Engineer: The target is a transposase zinc-ribbon domain-containing protein from Rhodospirillaceae.

Target sequence: MQMDGSSMIFPSSEALPQSPLPARPKEPHSPERELEQLRWARSRPVCPHCGFRHAYRLEGSQRVRFKCARCRKQYSARRGTVMERSNVPTAGWLTALRLFISAPGAGLPARIERATGVSYKTAWSMVQRMRAAPEDPLILGLRQTTPPPG

Starting minibinder: PIILQLDSPNLIATIEDGRLEISDNGDRILVIERDGEVYLKRRPEGLTESDARRIAEAMGEPDVFIYLMREID

Structure prediction before any mutation:
């Protein structure tokens, strides 16, 4: 029996079963989600223009952008990091960052090339960016995710 | 979960684990996720300052009050 009257006071949440909205797909381990967690210390995004901590998440074909829910300016989790203005996909950067932290030293560009498939020239450029930015938020965040020794 | 009947008879707010959902006649029109992400289908018509205050207090999130009042203003 279907009742669809304009006189209903209560939304359908209590009187009749309602179709739930599809839950937002959770991708807690996607490369973009990992970037966001590192960028903002596993907290909410912070608008670089006004400091507001709520935003619309805009999923583009290649990157995620945020639109601040207060000032409405757009921003990226890559802003202010070694990944800024790079065409390397986020998954490749995260792999390179993990190698930089865990296995530094001679041959790092070749290891990045093998692990990510970027050209050797690109891997070398990535290493130079990471070496030049020891206080990069992604580098600091990855070092802080290592469990402390007992 | 906390379920709030808002001032407009069509609007229901549901708050659970830091997540806000506002429905209008059973149509989910606004979601604020615990991680700060906002999904807005359309503005909740008839949302009052009292509604925004009650929601923000139930969530413990004063910034939610600011957001809700901006969308009403």

Analyst: All structures and outcomes here are computed rather than measured, so they may be mistaken.

Engineer: What does Y67V do, in the binder's second helix?

Analyst: It ranks higher than the start and becomes the baseline. Binder Tyr67 hydrogen-bonds to target Tyr56 and rests against that ring and Ala69. Valine keeps target Ala69 and meets Phe52 and His54 in a shifted pose, with new backbone hydrogen bonds from binder Arg34 to target Arg44 and binder Arg70 to target Arg72. A compact side chain may let the helix settle better against this patch.

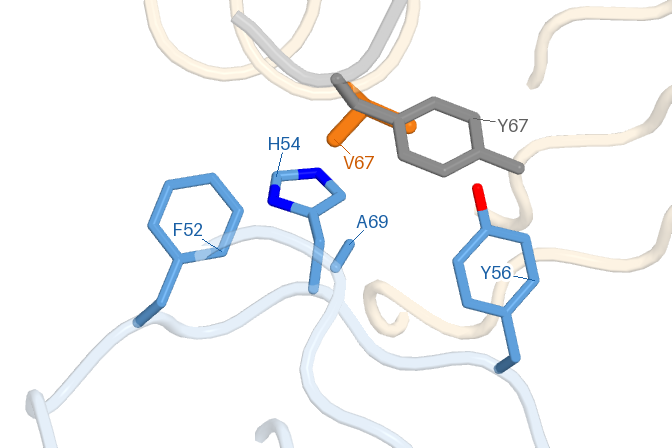
Y67V with the old binder laid onto the new pose, showing the old side chain in gray, the new one in orange and target Phe52, His54, Tyr56 and Ala69 in blue. Throughout, dashed lines are the polar contacts of just the one model drawn; the description keeps to bonds found in a majority of the models.

Engineer: What about V38Y, in the fifth strand?

Analyst: That candidate ranks far lower, so valine stays. Binder Val38 pairs its backbone with target Ala55 and nestles against Ala55 and Tyr56. With tyrosine, the binder has no reliable placement. The ring is probably too bulky for a spot where two strands meet.

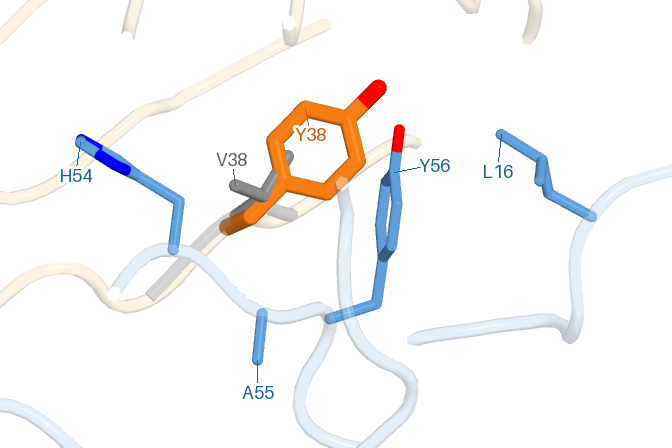
V38Y laid onto the earlier design's pose, with target Leu16, His54, Ala55 and Tyr56.

Engineer: And V38F, the same ring without the hydroxyl?

Analyst: It underperforms heavily in silico and is dropped. Valine's fit against target Ala55 and Tyr56 gives way to an uncertain pose, which suggests that the ring causes trouble even without a polar tip.

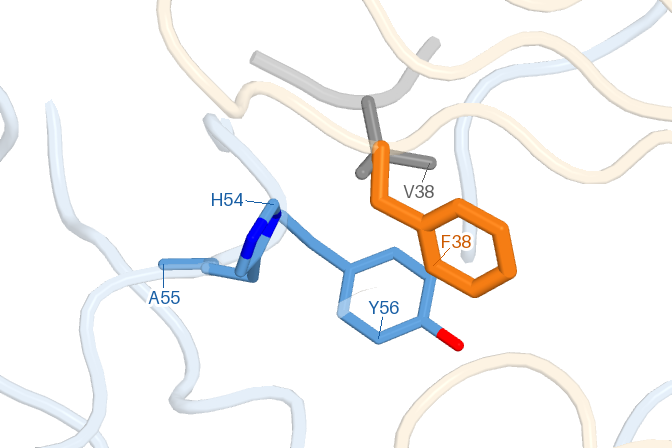
V38F with target His54, Ala55 and Tyr56.

Engineer: How does F65V fare, in the second helix?

Analyst: It ranks about level with the baseline and is not kept. Neither side chain touches the target consistently. The pose shifts, with binder Glu61 gaining a hydrogen bond to target His54 and binder Arg70 losing its backbone bond to target Arg72, changes that may offset each other.

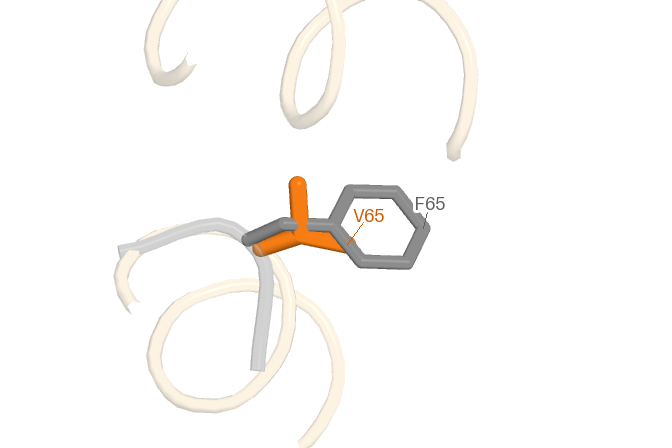
F65V, with the old binder laid onto the new pose and no target residue close enough to draw.

Engineer: And F65Y at the same position?

Analyst: The modelled interaction is essentially unchanged, so binder Phe65 remains. The pose moves, but tyrosine finds no lasting partner on the target either, as expected for a position outside the interface.

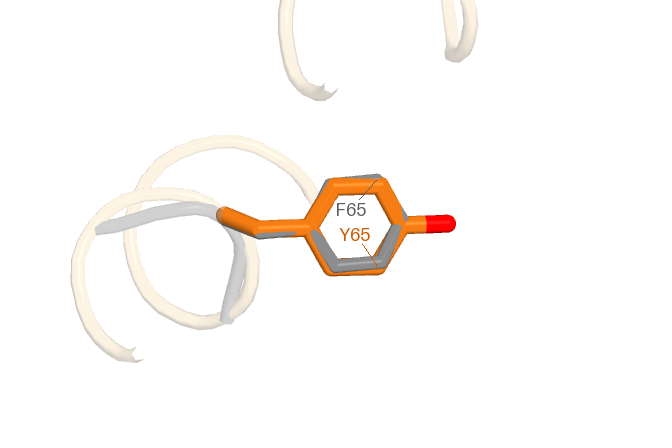
F65Y, with the old binder laid onto the new pose and no target residue in drawing range.

Engineer: What happens with V38M?

Analyst: The modelled interaction gets weaker, and the edit is dropped. No dependable pose replaces the one with valine against target Ala55 and Tyr56. The loss is smaller than with the rings, perhaps because methionine can bend, though it still seems too long.

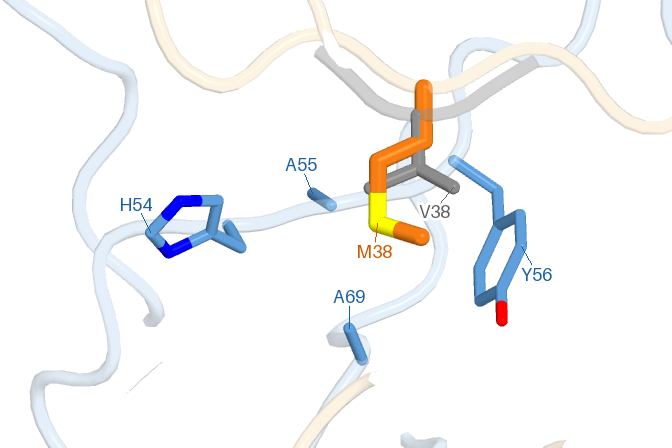
V38M laid onto the earlier design's pose, with target His54, Ala55, Tyr56 and Ala69.

Engineer: How about E71I, toward the end of the second helix?

Analyst: It outperforms the baseline in silico by a wide margin and is carried forward with Y67V. Binder Glu71 hydrogen-bonds to target Tyr56, whereas isoleucine only grazes that ring, and the pose shifts. So light a contact does not explain the size of the gain. Possibly a nonpolar residue suits this spot better than a charge that must shed some water.

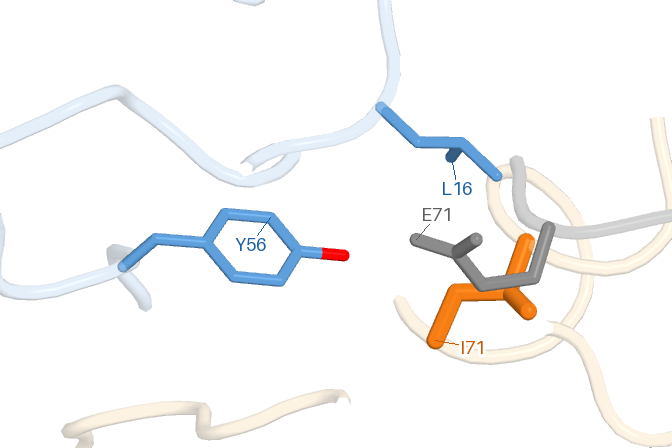
E71I with target Leu16 and Tyr56.

Engineer: What does Y39P do in the fifth strand?

Analyst: It ranks lower and is set aside. Binder Tyr39 lies against target Pro22, and the replacement has no stable target contact. Aromatic rings often stack well on prolines, so that loss may matter. Proline also lacks a backbone NH and could distort the binder's strand.

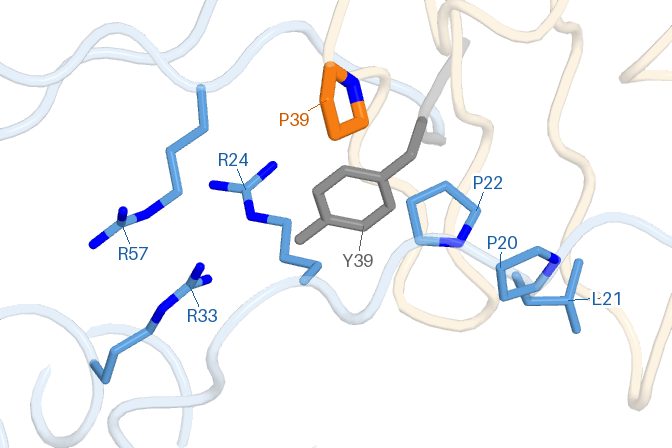
Y39P with target Pro20, Leu21, Pro22, Arg24, Arg33 and Arg57.

Engineer: And R28W, in the fourth strand?

Analyst: The ranking hardly moves, and the baseline stands. Binder Arg28 leans on target Leu21, while tryptophan meets target Pro22 and Arg24 in a shifted pose. It looks like an even trade along the same target loop.

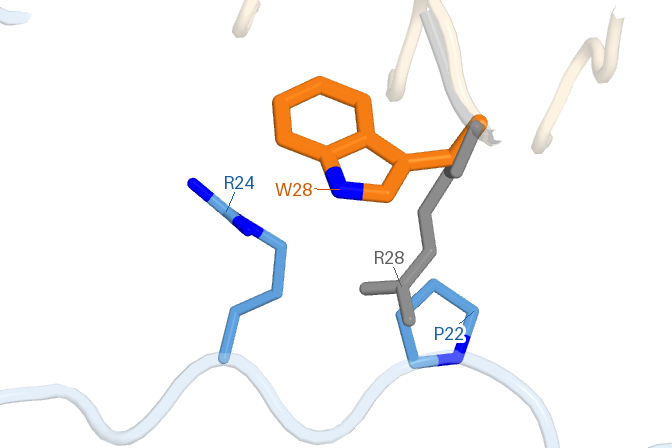
R28W with target Pro22 and Arg24, the old binder laid onto the new pose.

Engineer: Back in the second helix, what comes of V67M?

Analyst: The modelled interaction gets much weaker, so valine stays. Binder Val67 touches target Phe52, His54 and Ala69, but methionine retains only Phe52. Binder Glu33 gains a salt bridge to target Arg24, and binder Val38 reaches target His54, without making up the difference. Taken with the tyrosine result, this suggests that the patch fits a short, branched side chain.

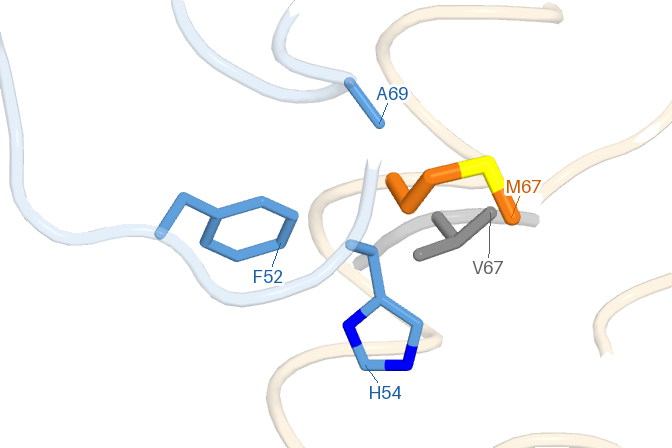
V67M with target Phe52, His54 and Ala69.

Engineer: How does R28P compare?

Analyst: This candidate ranks higher, making Y67V+E71I+R28P the baseline. Proline only brushes target Leu21, where arginine rests against it. The new contacts are elsewhere: binder Leu40 forms a backbone-to-backbone hydrogen bond with target Ser19, and binder Ile71 meets target Leu16. A small, rigid residue may leave room for that target loop to lie along the binder.

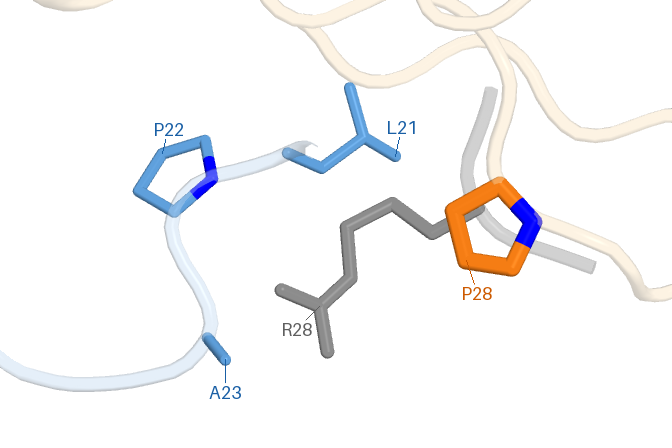
R28P with target Leu21, Pro22 and Ala23.

Engineer: What does V38F do on this baseline?

Analyst: It ranks far lower here too and is dropped. Binder Val38 still sits against target Ala55 and Tyr56, and the phenylalanine version cannot be placed with confidence. The intervening edits apparently open no room for a ring.

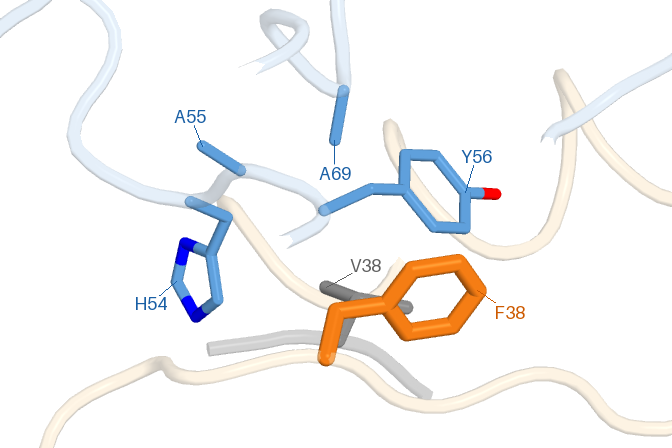
V38F laid onto the earlier design's pose, with target His54, Ala55, Tyr56 and Ala69.

Engineer: And R34P, in the loop before the fifth strand?

Analyst: It performs about the same in silico and is not adopted. Binder Arg34 hydrogen-bonds to target Arg44 through its backbone, and proline preserves that bond, which probably explains the tolerance. Binder Pro28 also settles more fully against target Leu21, to no clear benefit.

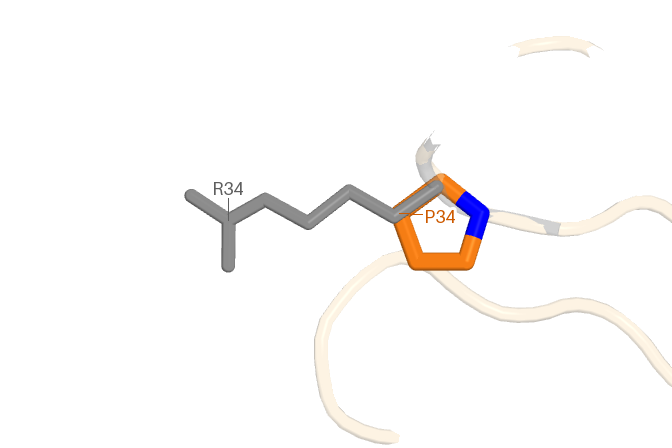
R34P, with no target residue close enough to draw.

Engineer: What about L40E, in the fifth strand?

Analyst: It underperforms in silico, so leucine stays. Binder Leu40 touches target Leu16 and pairs with the backbone of target Ser19. Glutamate trades both for a hydrogen bond to target Tyr56. As the pose shifts, binder Val31 loses target Leu21 and binder Ile71 loses target Leu16. A charge seems to disrupt the nonpolar cluster that holds this loop.

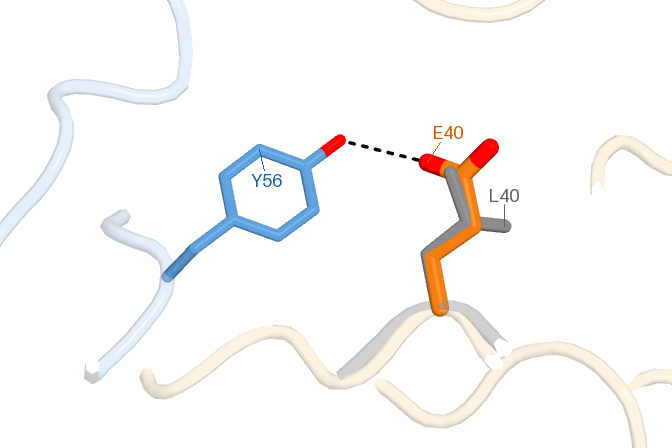
L40E with target Tyr56, the old binder laid onto the new pose.

Engineer: How does I66F turn out, in the second helix?

Analyst: The modelled interaction gets weaker, and the baseline holds. Binder Ile66 contacts both target Phe52 and target Arg70, while phenylalanine keeps only Phe52. The flat ring may be the poorer shape for reaching both, despite its larger surface.

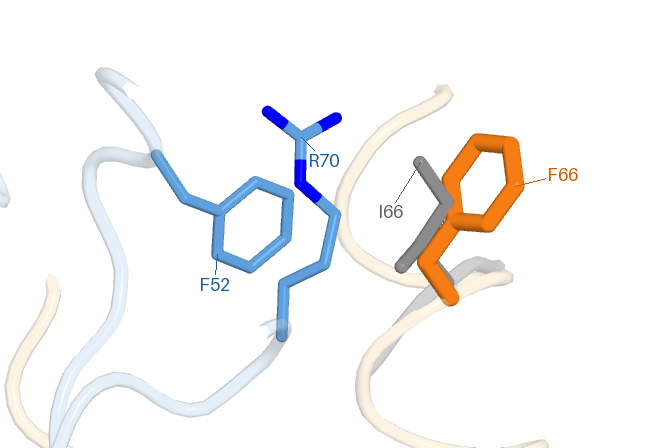
I66F with target Phe52 and Arg70.

Engineer: And V38Y on the current baseline?

Analyst: It underperforms by a large margin in silico and is discarded. The well-defined contact of binder Val38 with target Ala55 and Tyr56 again gives way to an unreliable pose. Crowding is plausible, though there are no trustworthy new contacts to confirm it.

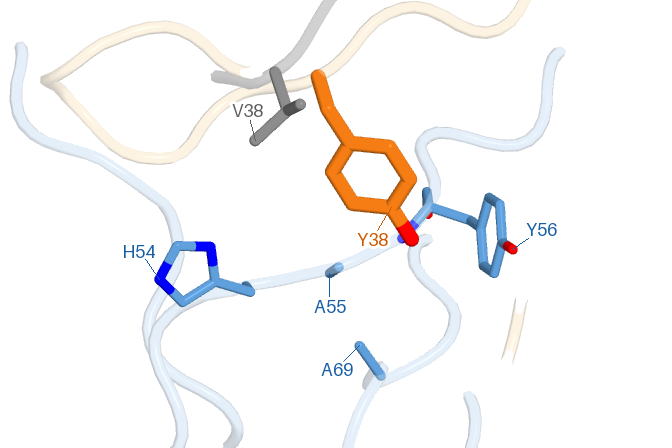
V38Y with target His54, Ala55, Tyr56 and Ala69.

Engineer: What does G36S do, at the start of the fifth strand?

Analyst: It ranks far lower, so glycine stays. Binder Gly36 pairs backbone to backbone with target Ala55. Serine loses that bond and instead hydrogen-bonds with target Arg44, His54 and the backbone of Arg53. The pose shifts, and binder Glu37 gains a salt bridge to target Arg24. However, binder Arg34 loses its bond to target Arg44, and binder Leu40 lets go of target Leu16 and Ser19. Even a small side chain appears to upset the strand pairing, and the new polar contacts do not compensate.

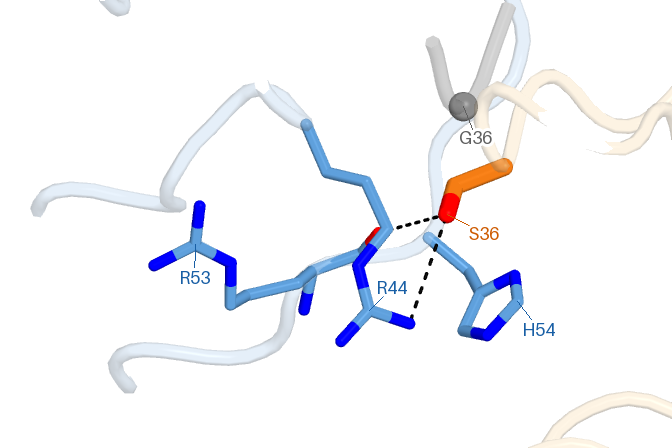
G36S with target Arg44, Arg53 and His54.

Engineer: How about R34L, in the neighbouring loop?

Analyst: It roughly ties with the baseline and is not kept. Like arginine and proline, leucine makes the backbone bond to target Arg44, so the side chain seems to matter little. Binder Pro28 and Glu33 gain contact with target Leu21 and Pro22 respectively, while binder Lys41 loses target Leu21.

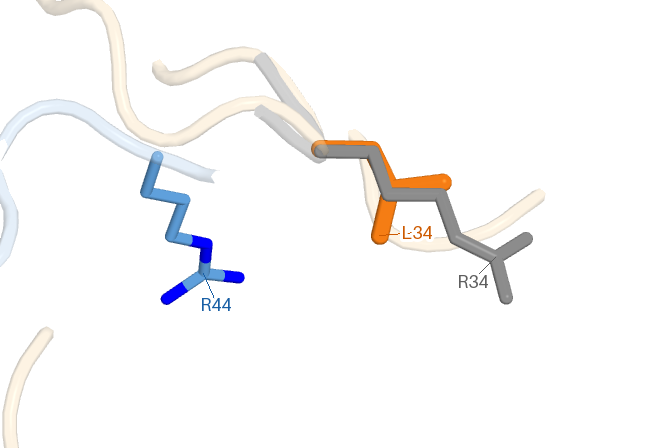
R34L with target Arg44.

Engineer: Which design is best overall?

Analyst: Y67V+E71I+R28P, which ranks far higher than the start and has a confidently predicted interface.

Final sequence: PIILQLDSPNLIATIEDGRLEISDNGDPILVIERDGEVYLKRRPEGLTESDARRIAEAMGEPDVFIVLMRIID

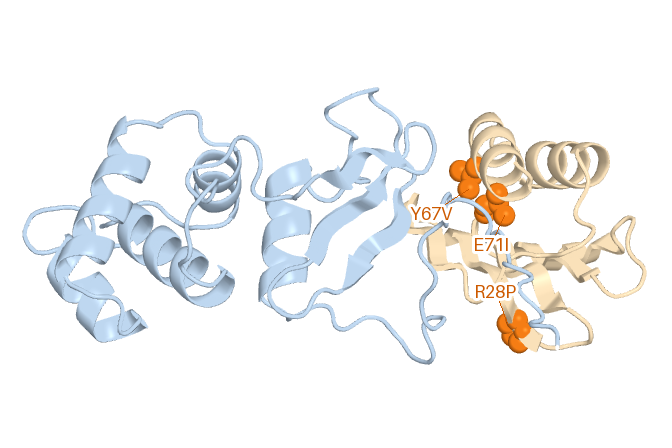
The whole final complex, with the target in pale blue, the binder in pale orange and the side chains that differ from the start as orange spheres.

Engineer: So what does this target want from a binder?

Analyst: The predictions favor a binder strand that pairs closely with target Ala55, using glycine at position 36 and valine at 38. Further along, an aromatic Tyr39 and a nonpolar Leu40 on the binder hold the target loop from Leu16 to Pro22, joined by binder Val31 and probably helped indirectly by binder Pro28.

On the binder's second helix, they favor branched, nonpolar side chains: Ile66 against target Phe52 and Arg70, Val67 against target Phe52, His54 and Ala69, and Ile71 against target Leu16. Acidic residues complement the target's positive charges, with binder Asp35 bridging to target Lys26, binder Glu37 to target Lys26, Arg33 and Arg57, and binder Glu61 to target Arg44, although no candidate tests them directly.

Binder positions 34 and 65 tolerate the replacements tried, without gain. The predictions disfavor serine at binder position 36, larger side chains at 38, 66 and 67, proline at 39, and glutamate at 40 or 71. Overall, they favor intact backbone pairing and a close nonpolar fit over extra bulk or extra side-chain hydrogen bonds.